# Reading mutations in a minibinder against a DUF3224 protein

The surface this binder covers is a stretch of β-sheet on a DUF3224 domain-containing protein from Actinomycetes, where hydrophobic side chains lie among polar and charged ones. The 64-residue minibinder meets it mainly with its second and third helices.

Target sequence: MTEIANSAWETFSWEESHYLEPVDGPPLIRADVKRVFHGDVEGTGEAVLLCCRPDEKSAGYVSTEHIVATLAGRSGTFVVQHGASMGDDRPQTLGFVVPNSGTGGLTGLTGTCAFGHDEEGKAYFRLEYQLP

Starting binder: SEERRRIERESKEFIDDFVEENPDGVNVVELVRAARKRFGDEGFKIFFDVLRRDYAKLPYFFVN

Predicted complex (target, then binder):
Amino acid sequence: MTEIANSAWETFSWEESHYLEPVDGPPLIRADVKRVFHGDVEGTGEAVLLCCRPDEKSAGYVSTEHIVATLAGRSGTFVVQHGASMGDDRPQTLGFVVPNSGTGGLTGLTGTCAFGHDEEGKAYFRLEYQLP
Amino acid sequence: SEERRRIERESKEFIDDFVEENPDGVNVVELVRAARKRFGDEGFKIFFDVLRRDYAKLPYFFVN
Repeated sequence: MTEIANSAWETFSWEESHYLEPVDGPPLIRADVKRVFHGDVEGTGEAVLLCCRPDEKSAGYVSTEHIVATLAGRSGTFVVQHGASMGDDRPQTLGFVVPNSGTGGLTGLTGTCAFGHDEEGKAYFRLEYQLP
Repeated sequence: SEERRRIERESKEFIDDFVEENPDGVNVVELVRAARKRFGDEGFKIFFDVLRRDYAKLPYFFVN
């Protein structure tokens, strides 16, 4: 049975470095991120993002994020991979629980997810999931 | 280093004290914000590692 978890998140650390600086074009960026989740997922996240921001209107990222959390009364860890592209009018997103990444009470967790901001700019993390 | 080991020890004590002070449950946002004040920017990184490694499976992260 698919369940829905809605959470807020807050970033507490964001450390950027350029891992490639082309002669032409934008730099490629690694961000090391630490964040907290609260709501249906209650816990912490630690991620590496690989980002590209060509201008103020265009950006893309992918992320692998290790989440230590309580979800549905079960405590454990899991990994999500997620990303988005932003530009003119064709944004793309992805998000999923890495298969078999769950540990402890979250063993067997599967699902899809999305990171975003609502109309008021509030950071949300939506997880559509199944637990055995 | 000696300083890293001290901060790790103090982090465990801080988490244990916070859990004791909140017997009905621990709000993870409050814990993390309090720890940032206590340890500063550099010490917080060590605290965050301790929290995630040593307290990953404790149920005190439940929100009441």

Every structure and every effect on binding here comes from a computational model, not from measurement. Each round is compared with the reference, the best design so far.

## Round 1: Asn27Asp/Arg52His

What follows from an acid in a loop and a histidine in helix 3?

Prediction: Predicted affinity falls, and the variant cannot be placed reliably. In the reference, Asn27 only grazes target Glu42, whereas Arg52 hydrogen-bonds to target Thr44 and His66 and forms a salt bridge with Glu46. Histidine probably cannot span that network, though either mutation could contribute.

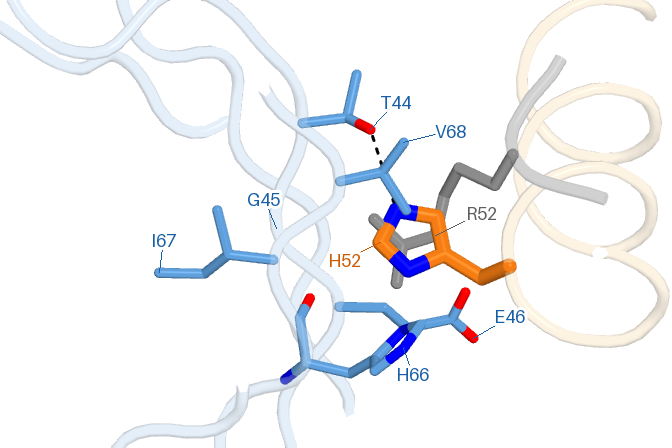
Arg52His near target Thr44, Glu46 and His66, with the old side chain gray, the new one orange and target residues blue. These views use one predicted model apiece and draw its polar contacts as dashes; the text follows the consensus of the predictions, so the two can differ.

## Round 2: Val28Trp/Arg52Lys

Suppose position 52 keeps its charge while position 28, in helix 2, grows?

Prediction: The calculation strongly disfavors the pair and finds no dependable binding mode. Val28 rests against target Glu42 and Gly43, where tryptophan may not fit, and lysine lacks arginine's branched set of hydrogen-bond donors. The two effects cannot be separated here.

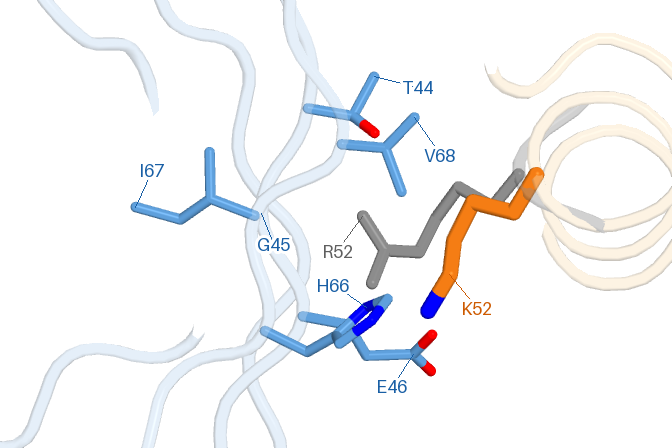
Arg52Lys, overlaid on the earlier pose, near target Thr44, Glu46 and His66.

## Round 3: Phe48Gln

Can a polar amide replace this ring in helix 3?

Prediction: The mutation is predicted to be damaging. Phe48 lies against target Lys34 and Thr44, and with glutamine the binder's placement becomes uncertain. The ring probably covers the nonpolar parts of those side chains better.

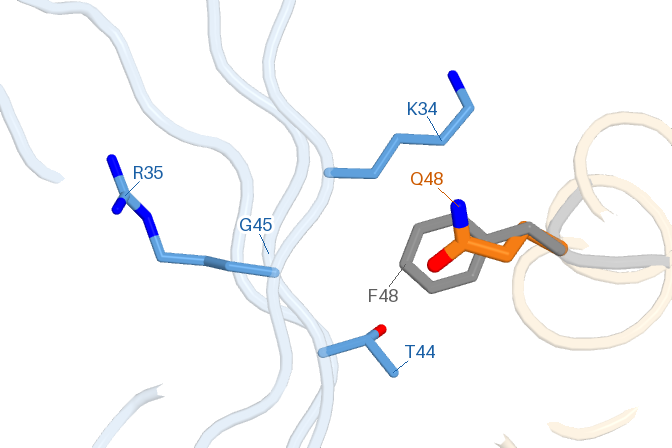
Phe48Gln, overlaid on the earlier pose, near target Lys34 and Thr44.

## Round 4: Phe48Ser/Ala56Trp

What if helix 3 gives up a ring and the following loop receives one?

Prediction: Predicted affinity is much lower, with no reliable pose. Serine is probably too small to cover Phe48's site. Ala56 only skims target Val68 and Ser75 through Thr77, and tryptophan there either fails to compensate or adds harm.

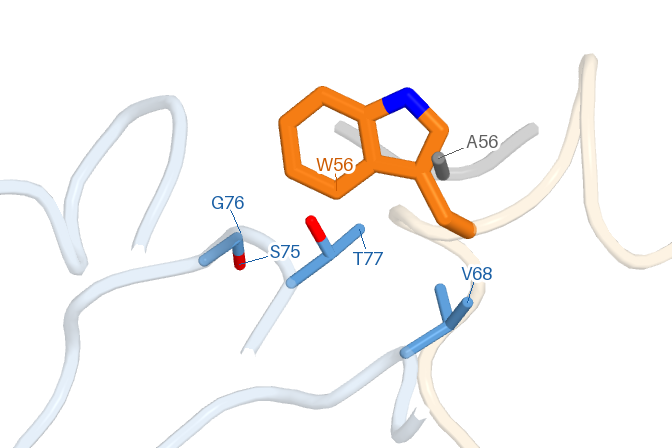
Ala56Trp near target Val68, Ser75, Gly76 and Thr77.

## Round 5: Phe62Lys

How does a positive charge fare in the binder's tail?

Prediction: Predicted affinity rises, and this variant becomes the reference. Phe62 has no lasting target contact, while Lys62 meets target Gly39 and forms a salt bridge with Asp40. Charge complementarity is a plausible reason.

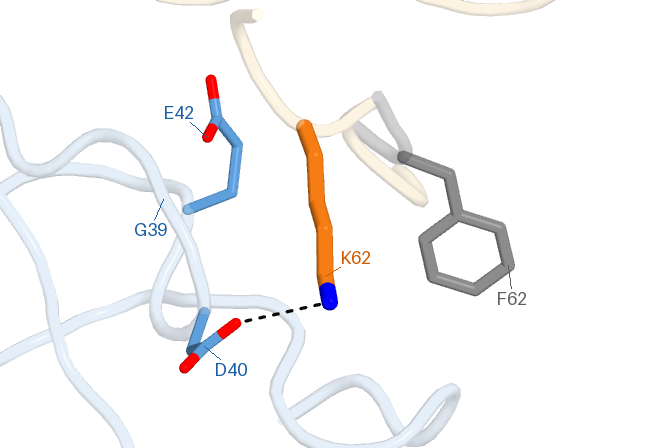
Phe62Lys, with the old binder overlaid on the new pose, near target Gly39, Asp40 and Glu42.

## Round 6: Arg36Lys/Phe61Tyr

What do conservative swaps in helix 2 and the tail do?

Prediction: The pair is predicted to be advantageous, and both are carried forward. Position 36 trades packing against target Phe12 for a hydrogen bond to its backbone, which arginine also makes in the starting design. Position 61 still only brushes target Glu42. Elsewhere, binder Lys57 reaches target Ser75, while contacts with target Gly43 and Gly45 lapse. Neither mutation can be credited alone.

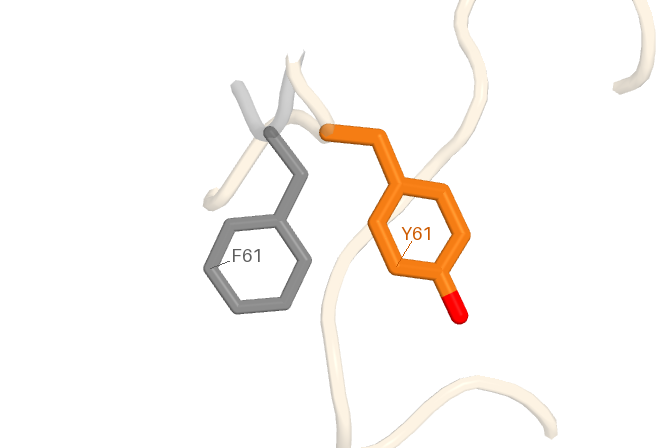
Phe61Tyr, with no target residue close enough to draw.

## Round 7: Lys45Ile/Arg52Met

Can hydrophobic side chains stand in for two charges on helix 3?

Prediction: Predicted affinity falls sharply, and no trustworthy complex emerges. Binder Lys45 and Arg52 pair with target Glu15 and Glu46, respectively. Neither replacement can form a salt bridge, which probably leaves those acids without partners.

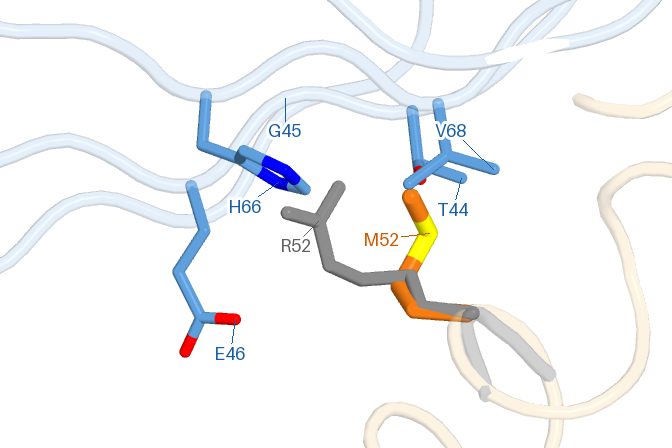
Arg52Met, overlaid on the earlier pose, near target Thr44, Glu46 and His66.

## Round 8: Phe44Trp/Lys62Tyr

What about a larger ring in helix 3 and another aromatic residue in the tail?

Prediction: The pair is predicted to be tolerated, and the reference stays. Trp44 keeps target Phe12 and adds Ser13 and Lys34. Tyr62 meets target His38 and Gly39, whereas Lys62 has no steady partner in this reference, casting doubt on its earlier salt bridge. Added contacts need not raise predicted affinity.

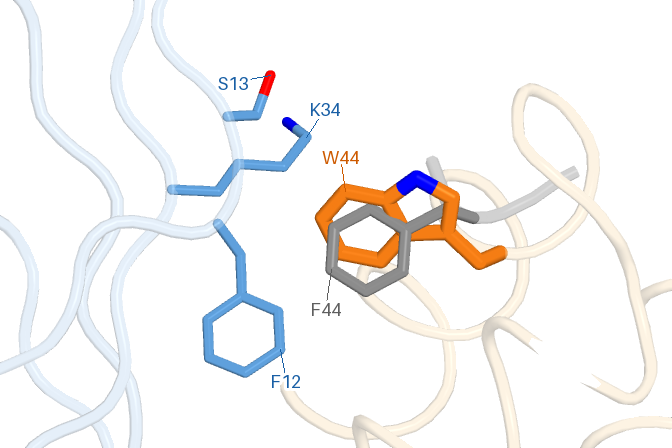
Phe44Trp near target Phe12, Ser13 and Lys34.

## Round 9: Phe44Ile/Asn64His

And if position 44 turns aliphatic while the last residue becomes histidine?

Prediction: Predicted affinity is about unchanged, and neither mutation is kept. Ile44 largely withdraws from target Phe12, and position 64 stays free of the target. Binder Lys36 now leans against that ring instead of bonding to the backbone, but whether this compensates is unclear.

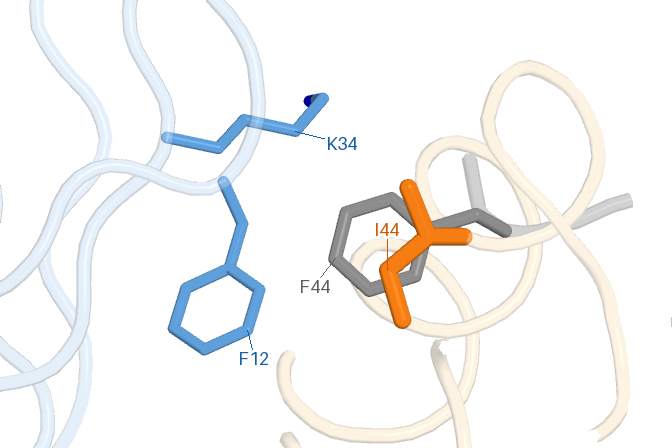
Phe44Ile near target Phe12 and Lys34.

## Round 10: Val28Gln/Phe44Val

What comes of a polar residue at 28 and a small one at 44?

Prediction: The combination is predicted to be very damaging, leaving the pose unresolved. In the reference, Val28 touches target Val36 and Glu42, and Phe44 touches target Phe12. Both mutations may weaken the hydrophobic cover over this patch.

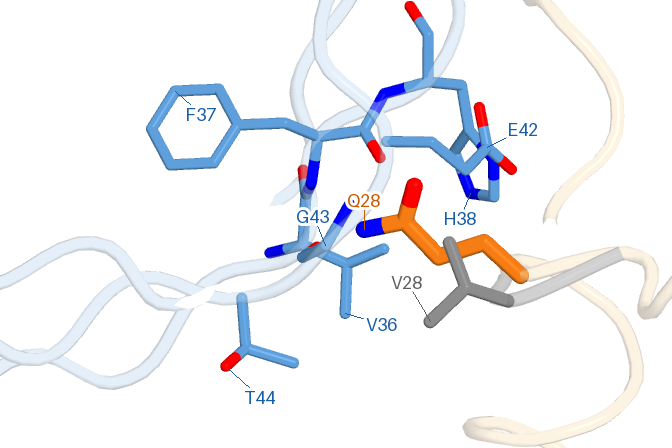
Val28Gln, overlaid on the earlier pose, near target Val36, Glu42 and Gly43.

## Round 11: Arg5Glu

What does reversing a charge in helix 1 do?

Prediction: Predicted affinity holds roughly level, so the reference stands. Neither side chain has a stable target contact, which probably explains the indifference.

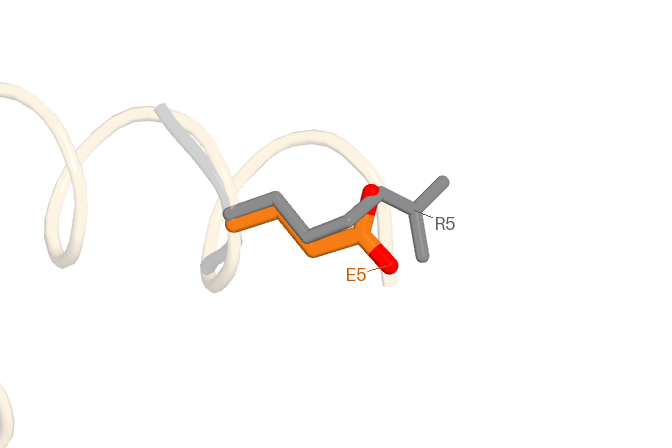
Arg5Glu, with no target residue near enough to show.

## Round 12: Val28Leu

How does position 28 respond to one more carbon?

Prediction: Leucine is favored by the calculation and enters the reference. It keeps contact with target Val36 and exchanges Glu42 for Gly43, while binder Phe48 gains target Glu46. The longer hydrophobic side chain may better fill the space over the glycine.

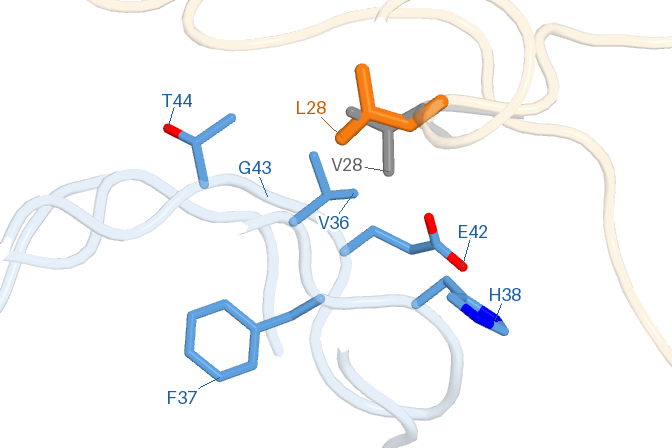
Val28Leu near target Val36, Glu42 and Gly43.

## Round 13: Val32Met

What happens with a longer side chain one helical turn along?

Prediction: Predicted affinity is lower. Methionine touches target Phe12 and Val36 just as valine does, but binder Arg52 loses its packing against target Glu46. The extra length may disturb how the helices sit.

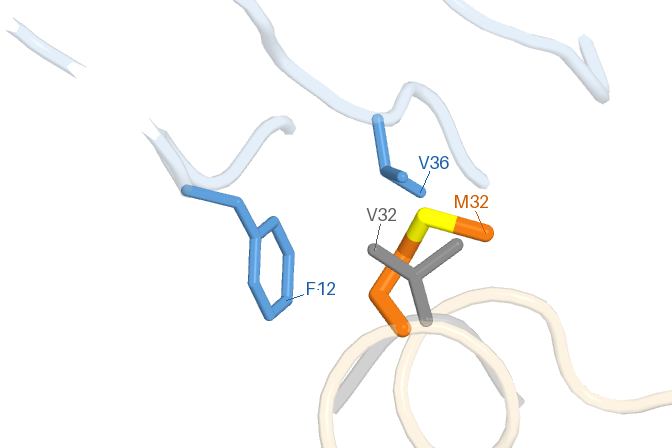
Val32Met near target Phe12 and Val36.

## Round 14: Asn27Asp/Val32Phe

How about a ring at 32, together with the loop aspartate?

Prediction: This variant is heavily disfavored by the calculation. Position 27 stays off the target in both forms. Phe32 adds target Thr44 to Phe12 and Val36, yet binder Arg52 again loses packing against target Glu46. Crowding at 32 would fit the previous round, although the aspartate may contribute.

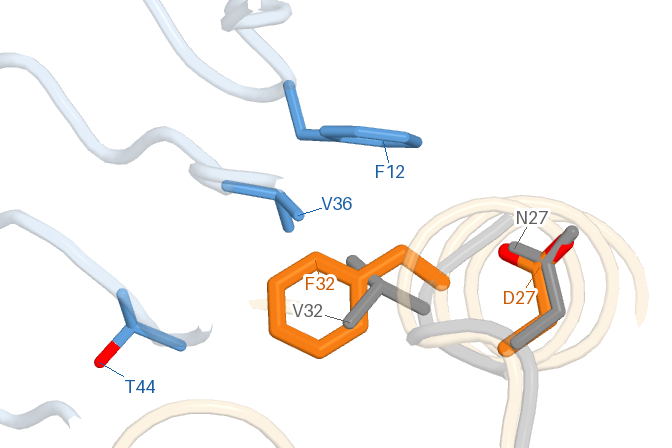
Asn27Asp/Val32Phe with target Phe12, Val36 and Thr44.

## Round 15: Arg52Lys

What does lysine at 52 do by itself?

Prediction: Predicted affinity falls steeply. Lysine retains the salt bridge to target Glu46 but loses the hydrogen bonds to Thr44 and His66, along with arginine's packing. Charge alone appears insufficient: the site seems to need the flat guanidinium group and its reach.

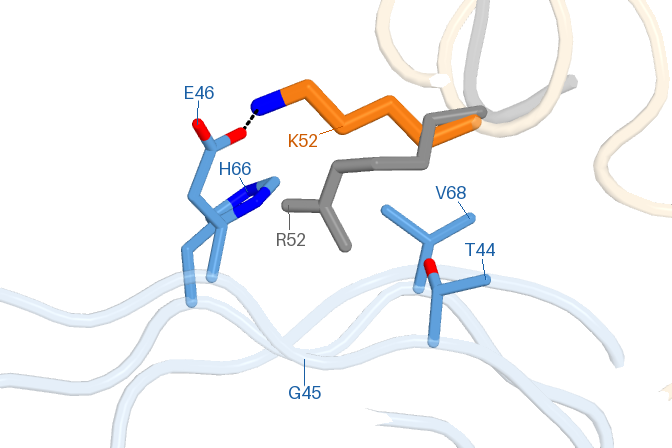
Arg52Lys near target Thr44, Glu46, His66 and Val68.

## Round 16: Phe44Ile

How does isoleucine at 44 fare alone in the present reference?

Prediction: It is predicted to be severely damaging. Contact with target Phe12 becomes marginal, binder Phe48 shifts from target Glu46 toward Arg35 and Val36, and binder Arg52 loses packing against target Glu46 and Val68. The same mutation is tolerated in round 9, where the binder has Val28 and His64, so its cost seems to depend on context.

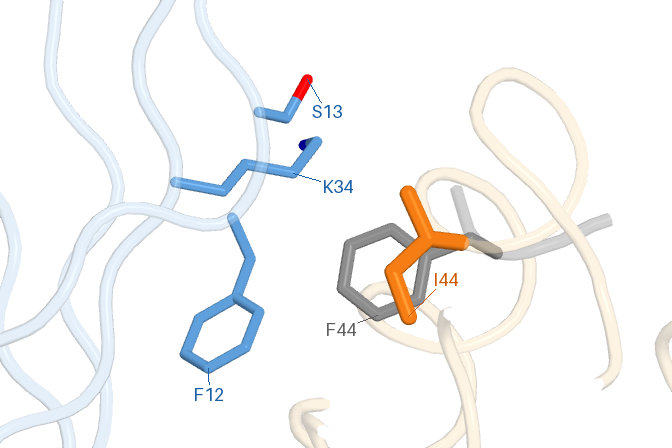
Phe44Ile near target Phe12, Ser13 and Lys34.

## The resulting design: Val28Leu/Arg36Lys/Phe61Tyr/Phe62Lys

The round 12 variant is the best overall, with much higher predicted affinity than the start.

Final binder: SEERRRIERESKEFIDDFVEENPDGVNLVELVRAAKKRFGDEGFKIFFDVLRRDYAKLPYYKVN

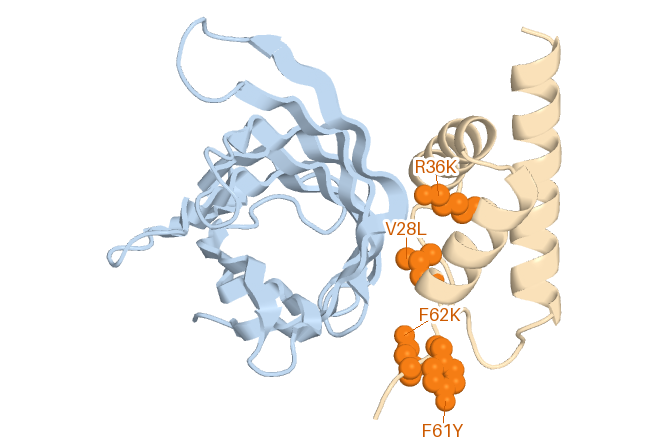
The final complex, with the target pale blue, the binder pale orange and side chains that differ from the start as orange spheres.

## What does this target want from a binder?

The predictions most clearly favor arginine at binder position 52, hydrogen-bonding to target Thr44 and His66 while pairing with Glu46. Nearby, they favor Phe48 over target Lys34 and Thr44. Across the hydrophobic patch of target Phe12 and Val36, they prefer leucine at 28, a compact valine at 32 and, most dependably, an aromatic ring at 44.

Around this core, binder Arg33 and Lys45 pair with target Glu10 and Glu15, though neither is tested alone. Lysine is favored over phenylalanine at 62, and Lys36 and Tyr61 are favored as a pair.

The calculations argue against replacing Arg52, even with lysine, making position 48 polar or enlarging position 32. Tryptophan and glutamine at 28 are suspect, though seen only in combinations, and a smaller aliphatic residue at 44 puts predicted affinity at risk.